Changing a minibinder against a RidA family protein

The starting design is a 65-residue minibinder with both helices and strands, and modelling finds no settled way for it to sit on its target, a RidA family protein from Pseudomonadota. Every structure and binding outcome described here is computed, not measured.

The target sequence: MTLTTKVKISSGGAYESVFGYSRAVKADNQLHISGTCATPDFEKADAYEQTKSIMNTIASVIQQADMEMEDVVRTVVYVRDINDAEKVAKAHLETFGTIRPASTIVQVDSMLRTWQRVEIETYAIR

The starting binder sequence: RSVKISEELYREIERAFASAGGASLREREELAREIAKKHPEVREITFPYKLDGKKRALTFEFTRR

Modelled complex:
Amino acid sequence: MTLTTKVKISSGGAYESVFGYSRAVKADNQLHISGTCATPDFEKADAYEQTKSIMNTIASVIQQADMEMEDVVRTVVYVRDINDAEKVAKAHLETFGTIRPASTIVQVDSMLRTWQRVEIETYAIR
Amino acid sequence: RSVKISEELYREIERAFASAGGASLREREELAREIAKKHPEVREITFPYKLDGKKRALTFEFTRR
């Protein structure tokens, strides 16, 4: 008998049950973190500050999953305006400068919250 | 998942929750896996907890082959 386990990490947000998603899912040694935006107190912040907020949330989720930021292998960065790429890159470099995950950055037409400039999905493997 | 469970399973779940206070994800997973090994009808186990005053949950879902 082979027994495999999937762990769903919930942040307790009401939206998780409405749309049927988790903050993150860990299966074996792979962590899949849902797209993450800045916390609402960064509503008027620029893309650099919004990205720093996102990195703090990602770090918390990784810790809850009993993993380390060094386990991050990929980020996918969505921006509202590609002209914010330099600001996002600054924050990303400060977080991942030695870790150096695979990464994608693209502009998208819209995001769920009208004020968000950045959203990042993150993948970790141990 | 809604469950009518044996008294034995109920007691094991109660012991696991008592042991999980302050436990890491790995520790909770180990407890959940032990229950799943003994009780093939169990498909998932949820451990509610609080972090910074907010309600959180870890759900362990089992696949058997």
């Amino acid at each position: 008998m082979t027994l495999t386990t999937k762990v769903k990490i919930s942040s307790g947000g009401a939206y998780e049950s409405v749309f049927g998603y988790s903050r993150a899912v860990k299966a074996d040694n792979q962590l899949h973190i849902s797209g993450t935006c800045a916390t609402p107190d960064f509503e008027k912040a620029d893309a650099y500050e919004q990205t720093k907020s996102i990195m703090n949330t990602i770090a918390s989720v990784i810790q809850q999953a009993d993993m380390e930021m060094e386990d991050v292998v990929r980020t996918v960065v969505y921006v509202r305006d590609i002209n914010d790429a330099e600001k996002v890159a600054k924050a990303h470099l400060e977080t991942f400068g030695t870790i150096r995950p695979a990464s994608t950055i693209v502009q998208v037409d819209s995001m769920l919250r009208t004020w968000q400039r950045v959203e990042i999905e993150t993948y970790a493997i141990r | 998942r809604s469950v009518k469970i044996s008294e034995e399973l109920y007691r094991e779940i109660e012991r696991a929750f008592a042991s999980a206070g302050g436990a890491s994800l790995r520790e909770r997973e180990e407890l959940a896996r032990e229950i799943a090994k003994k009780h093939p009808e169990v498909r998932e186990i949820t451990f509610p907890y609080k972090l910074d005053g907010k309600k959180r949950a870890l759900t362990f879902e089992f696949t058997r082959r």

Each step alters the parent sequence, meaning the best design so far, and is judged against it. Changes carry forward only when they improve the prediction. The residues being changed always belong to the binder.

Consider Glu61 to Tyr with Thr63 to Phe, which together tend to worsen predicted binding. Both put aromatic rings in place of polar side chains on the binder's second strand. Neither the parent sequence nor the variant can be placed reliably on the target, so contacts cannot explain the decline.

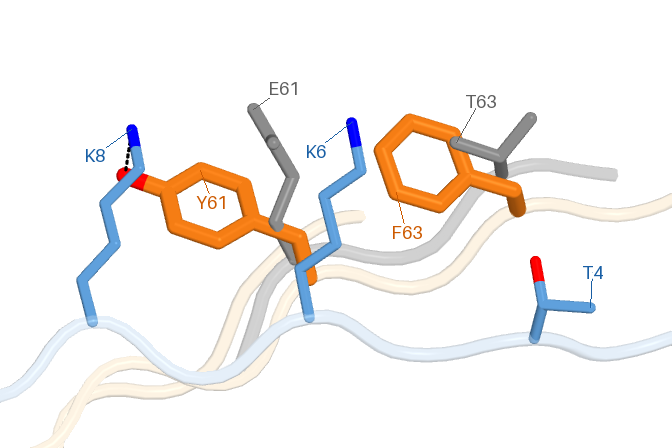
Glu61 to Tyr and Thr63 to Phe, with old side chains in gray, new ones in orange, and target Thr4, Lys6 and Lys8 in blue. The close-ups each come from a single predicted structure, whose polar contacts are dashed; only those that persist from model to model count as bonds in the text.

All told, the Arg65 to His variant is predicted to bind about as well as the parent sequence. The histidine, at the end of the second strand, does take up a definite position: it pairs backbones with target Thr2, rests against that residue and hydrogen bonds to target Thr4. Plausible contacts alone do not make an improvement, and the change is set aside.

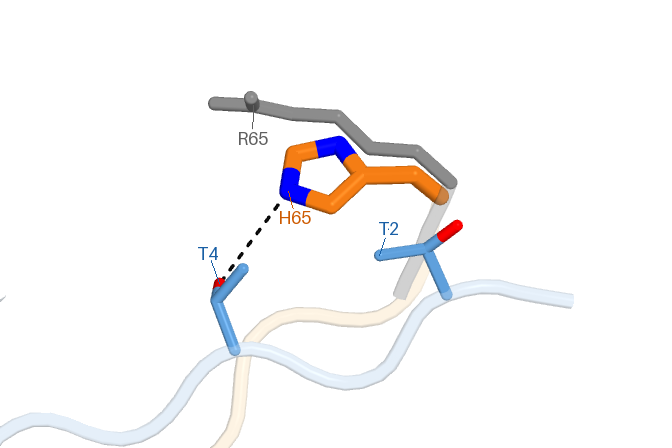
Arg65 to His, shown with target Thr2 and Thr4.

If the binder is changed by Phe62 to His and Arg64 to Met, it is expected to bind less strongly. The second strand gives up a hydrophobic ring and a positive charge, but without a dependable bound structure we cannot tell which matters.

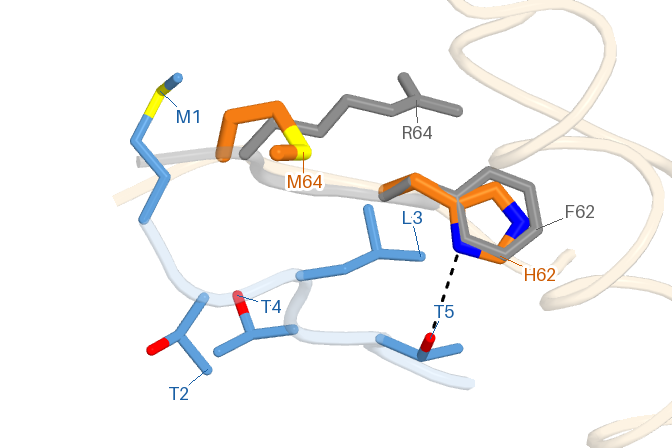
Phe62 to His and Arg64 to Met, beside target residues Met1 through Thr5.

Consider Leu25 to Met with Arg33 to Glu, a pair in the second helix that tends to improve predicted binding. The binder now has a defined seat. Met25 lies against target Val7 and Ala65, and its backbone hydrogen bonds to target Asp66. Glu33 touches target Leu3 and hydrogen bonds to target Thr5. Flexible methionine suits a small nonpolar patch, and a carboxylate can accept a bond from threonine, though this step cannot divide the credit. Both changes enter the parent sequence.

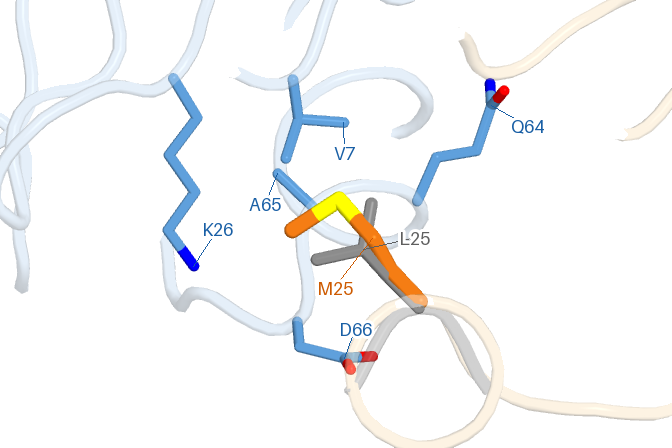
Leu25 to Met, among target Val7, Lys26, Gln64, Ala65 and Asp66.

All told, the variant with Arg28 to Met and Glu33 to Arg binds more weakly in the model and loses its defined seat. Arg28, also in the second helix, had no lasting contact with the target, whereas Glu33 engaged target Leu3 and Thr5. That makes the return to arginine at position 33 the likelier cause.

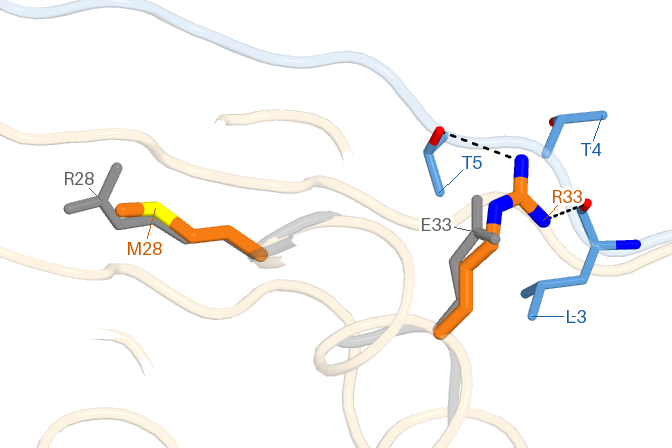
Glu33 to Arg and Arg28 to Met, with target Leu3, Thr4 and Thr5.

If the second strand is changed by Leu58 to Ser and Phe62 to Tyr, the binder is predicted to hold less strongly. Leu58 lay against target Ile9, and Phe62 against target Leu3 and Thr5, but the variant's placement is uncertain. Serine removes nonpolar surface and tyrosine adds a hydroxyl that may be costly to bury, so either could be responsible.

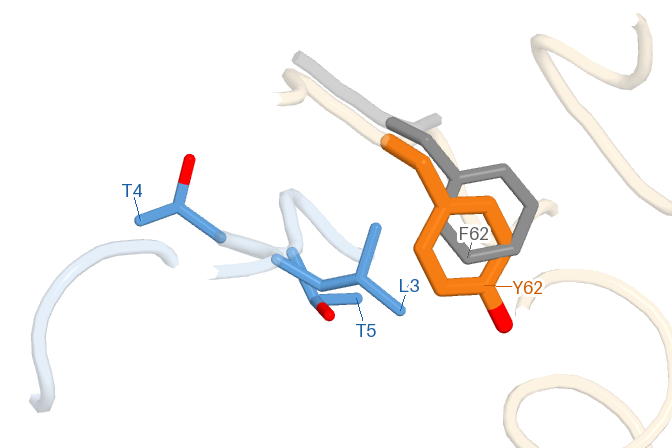
Phe62 to Tyr, beside target Leu3, Thr4 and Thr5.

Consider Met25 to Ser with Glu33 to Trp, which tends to worsen modelled binding. No clear bound arrangement emerges. Serine is probably too short to cover target Val7 and Ala65 as methionine did, while bulky tryptophan cannot offer target Thr5 a carboxylate. The two effects cannot be separated here.

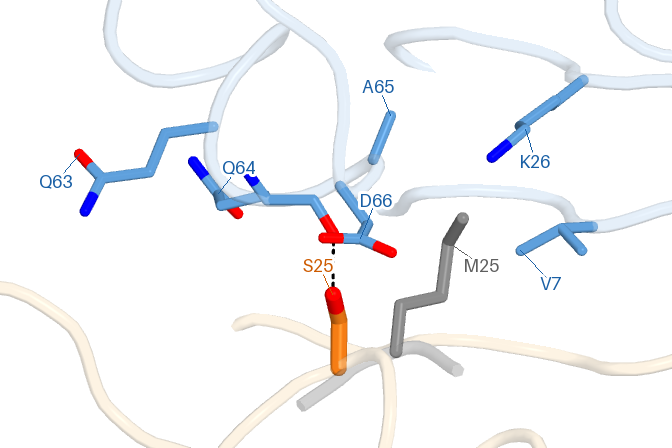
Met25 to Ser, with target residues including Val7, Ala65 and Asp66.

All told, the variant with Met25 to Leu and Lys37 to Arg shows little difference in predicted binding, and is not kept. Leu25 reaches target Ala65 but lacks methionine's contacts with Val7 and Asp66. Farther along the second helix, Arg37 leans on target Leu3 as lysine did, and binder Glu29 and Glu33 gain packing against target Thr5. Since leucine is tolerated here, Glu33 may have supplied much of the earlier gain.

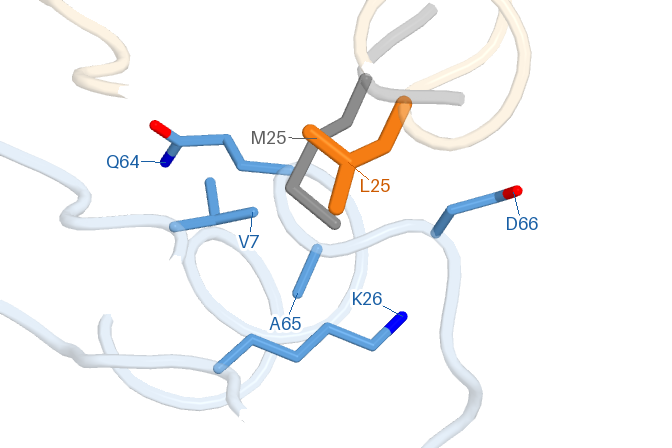
Met25 to Leu, among target Val7, Lys26, Gln64, Ala65 and Asp66.

If the binder is changed by Glu12 to Asp and Arg56 to Ala, it is expected to bind more strongly. Position 12, in the first helix, makes no consistent target contact with either side chain. On the second strand, Ala56 still touches target Ser11 but gives up arginine's hydrogen bond to that residue's backbone. The contacts do not explain the gain. Both changes carry forward.

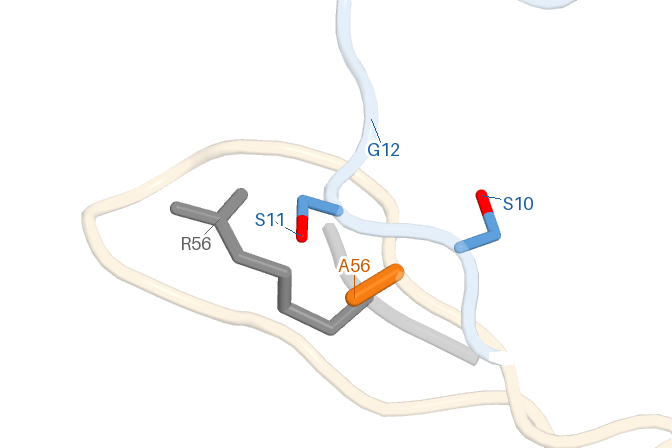
Arg56 to Ala, next to target Ser10, Ser11 and Gly12.

Consider Lys37 to Arg with Arg65 to His, which tends to improve computed binding. Arg37 only grazes target Leu3, where lysine had packed. His65 keeps the backbone pairing with target Thr2, and adds packing there and a hydrogen bond to target Thr4, which may secure the strand's end. Each change appeared earlier in a variant with no clear benefit, so the combination or the surrounding sequence seems to matter. Both join the parent sequence.

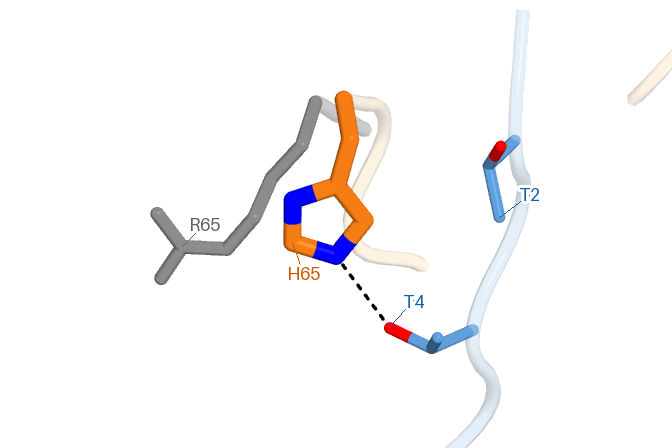
Arg65 to His, alongside target Thr2 and Thr4.

All told, the variant with Met25 to Lys and Thr59 to Tyr is predicted to bind far more weakly, and cannot be placed with confidence. In the parent sequence, Met25 nestles among target Val7, Ile9, Gln64 and Ala65, a largely nonpolar setting likely to resist a charge. Thr59 pairs backbones with target Lys8, and replacing this strand-favoring residue could also contribute.

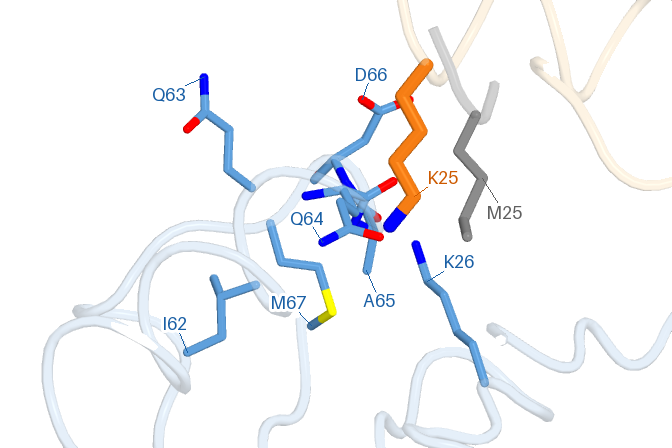
Met25 to Lys, overlaid on the earlier design's pose, with target Lys26 and Ile62 through Met67.

If the changes are instead Met25 to Ser and Thr59 to Tyr, the binder is expected to hold far less strongly. Its position is again unresolved. Serine would leave the patch around target Val7 and Ile9 poorly covered, but this step shares Tyr59 with the previous one, so position 25 cannot take all the blame.

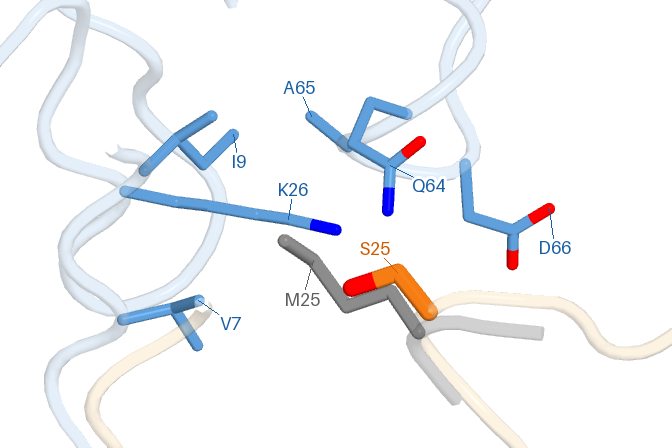
Met25 to Ser, with target Val7, Ile9, Lys26 and Gln64 through Asp66.

Consider Phe60 to Glu, which tends to worsen predicted binding greatly. The ring extended from the second strand onto target Thr5 and Val7, and with glutamate there the binder finds no reliable seat. As a lone change, this is good evidence that the site favors nonpolar contact over a carboxylate, which would have to shed water to fit.

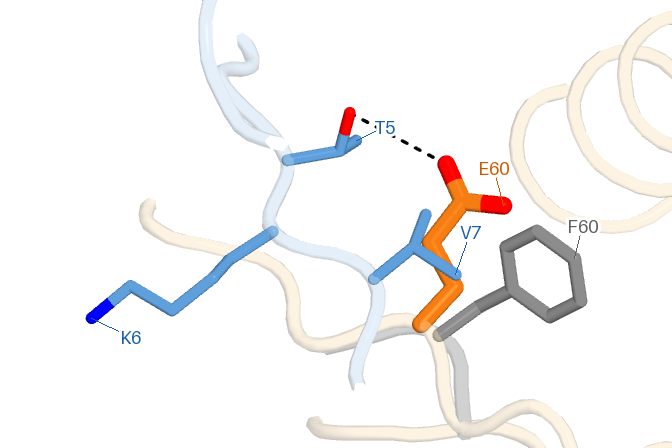
Phe60 to Glu, beside target Thr5, Lys6 and Val7.

All told, the Arg15 to Glu variant binds about the same in the model, and is not carried forward. Neither side chain at this first-helix position stays in touch with the target, which probably explains why even a charge reversal matters so little.

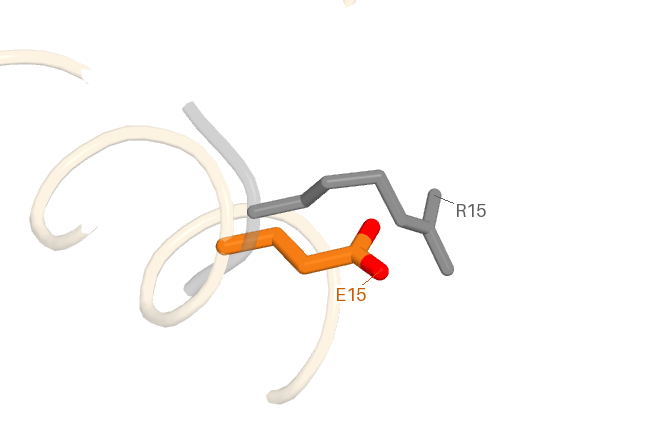
Arg15 to Glu, with no target residue near enough to be drawn.

If the binder is changed by Phe60 to Met and Glu61 to Gln, it is predicted to bind less strongly. Met60 still covers target Thr5 and Val7. Gln61 retains the backbone pairing with target Lys6, but glutamate's salt bridges to target Lys6 and Lys8 give way to a hydrogen bond to Lys8. Binder Lys55 also loses its backbone bond with target Gly12. Lost charge attraction is a reasonable explanation, although the missing ring may count too.

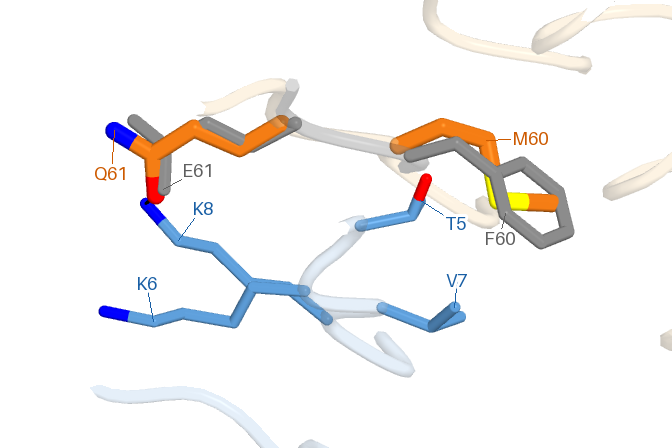
Glu61 to Gln and Phe60 to Met, along target Thr5 through Lys8.

Consider Leu58 to Met, which tends to improve predicted binding by a large margin. This second-strand position trades its contact with target Ile9 for one with Gln64, in a target helix, and binder Tyr49 now packs against that glutamine as well. The longer, unbranched side chain may let the binder settle better against the helix. The gain comes despite losing the backbone bond between binder Lys55 and target Gly12, which therefore seems dispensable. Met58 joins the parent sequence.

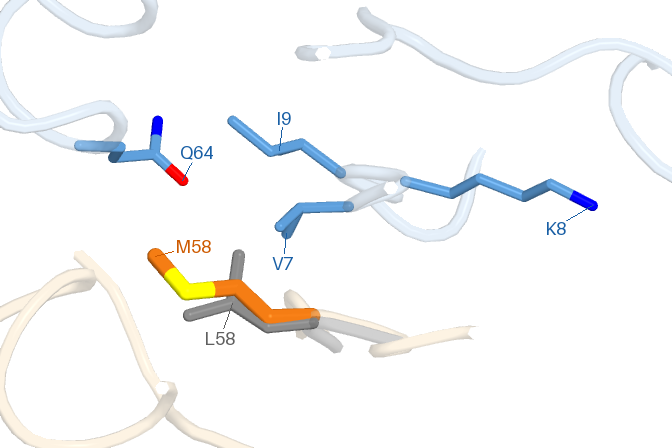
Leu58 to Met, with target Val7, Lys8, Ile9 and Gln64.

All told, the variant with Ala20 to Gly and Tyr49 to Phe is computed to bind far more weakly. On the first strand, Phe49 touches target Ile9 and Gln64 but lacks tyrosine's hydrogen bond to Gln64. New contacts from binder Leu51 and Asp52 to target Ser60 do not make up the difference. Position 20 has no persistent target contact before or after, though glycine could destabilize the first helix.

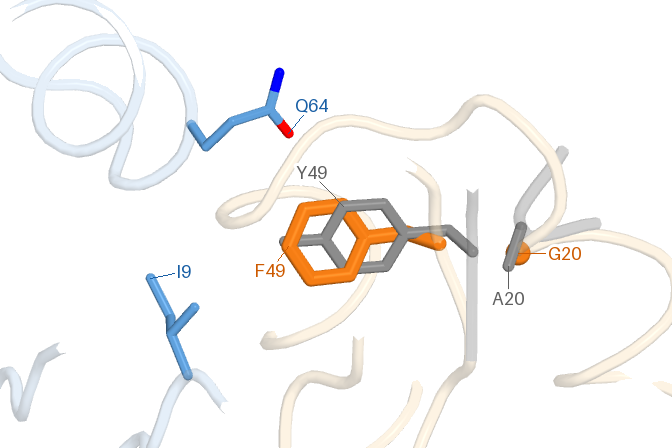
Tyr49 to Phe and Ala20 to Gly, with target Ile9 and Gln64.

If the binder is changed by Tyr49 to Arg, it is expected to bind far less strongly. Arginine merely brushes target Gln64, where tyrosine both packed and hydrogen bonded. Binder Leu51 also loses target Gln64, and Met25 loses target Ile9. Although Met25 gains target Lys26 and Ala56 gains target Ser11, the result suggests that tyrosine supports a cluster of more valuable contacts.

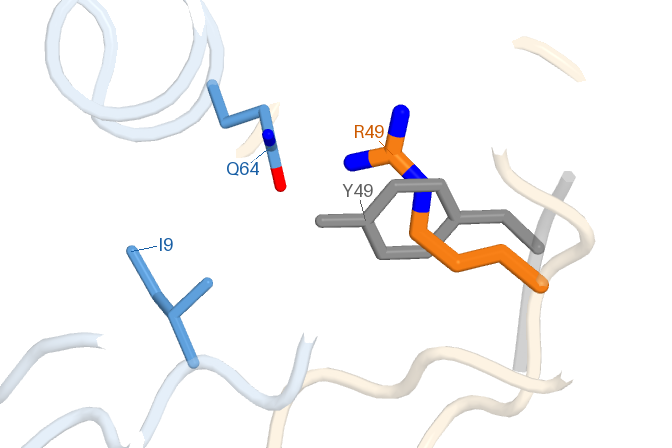
Tyr49 to Arg, near target Ile9 and Gln64.

Consider Ser24 to Asn with Tyr49 to Phe, which tends to worsen modelled binding. Asn24, in a loop, rests against target Asp66, which serine scarcely reached. Phe49 again meets target Ile9 and Gln64 without the hydrogen bond, and binder Leu51 and Asp52 again pick up target Ser60. The decline of both phenylalanine variants points to the tyrosine hydroxyl, although neither tests it alone.

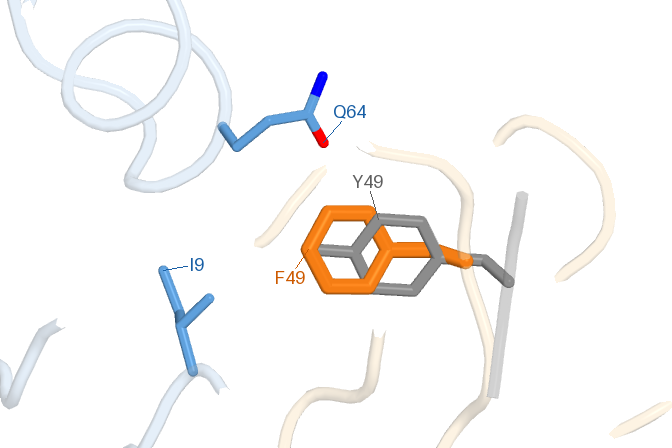
Tyr49 to Phe, beside target Ile9 and Gln64.

The best design overall is the parent sequence established by Leu58 to Met. It also carries Glu12 to Asp, Leu25 to Met, Arg33 to Glu, Lys37 to Arg, Arg56 to Ala and Arg65 to His. It is predicted to bind far better than the start, with a confidently modelled interface.

Its sequence: RSVKISEELYRDIERAFASAGGASMREREELAEEIARKHPEVREITFPYKLDGKKAAMTFEFTRH

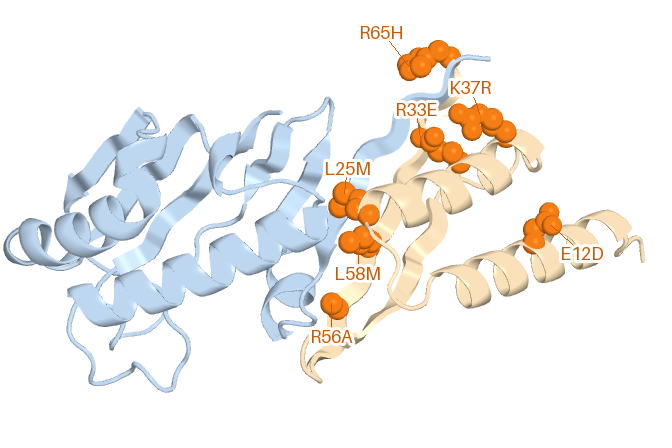
The whole final complex, with the target in pale blue, the binder in pale orange and side chains that differ from the start as orange spheres.

The predictions favor a binder that lays a strand antiparallel to the target's N-terminal strand, with binder residues 57, 59, 61, 63 and 65 pairing backbones with target Ser10, Lys8, Lys6, Thr4 and Thr2. Along it, they favor nonpolar rings at Phe60 and Phe62 over target Leu3, Thr5 and Val7, an acidic Glu61 facing target Lys6 and Lys8, and probably His65 by target Thr2 and Thr4. From the second helix, they favor Glu33 near target Thr5 and a hydrophobic residue at position 25, where methionine reaches target Val7, Ile9 and Ala65. Binder Ala36 and Arg37 help cover target Leu3. Around target Gln64, they favor flexible Met58, nonpolar Leu51, and Tyr49 with both its ring and its hydroxyl.

The clearest things to avoid, each tested alone, are glutamate at binder position 60 and arginine at 49. With less certainty, because the changes came in pairs, the predictions also disfavor serine or lysine at 25, arginine or tryptophan at 33, phenylalanine at 49, serine at 58, tyrosine at 59, loss of the charge at 61 and more polar rings at 62.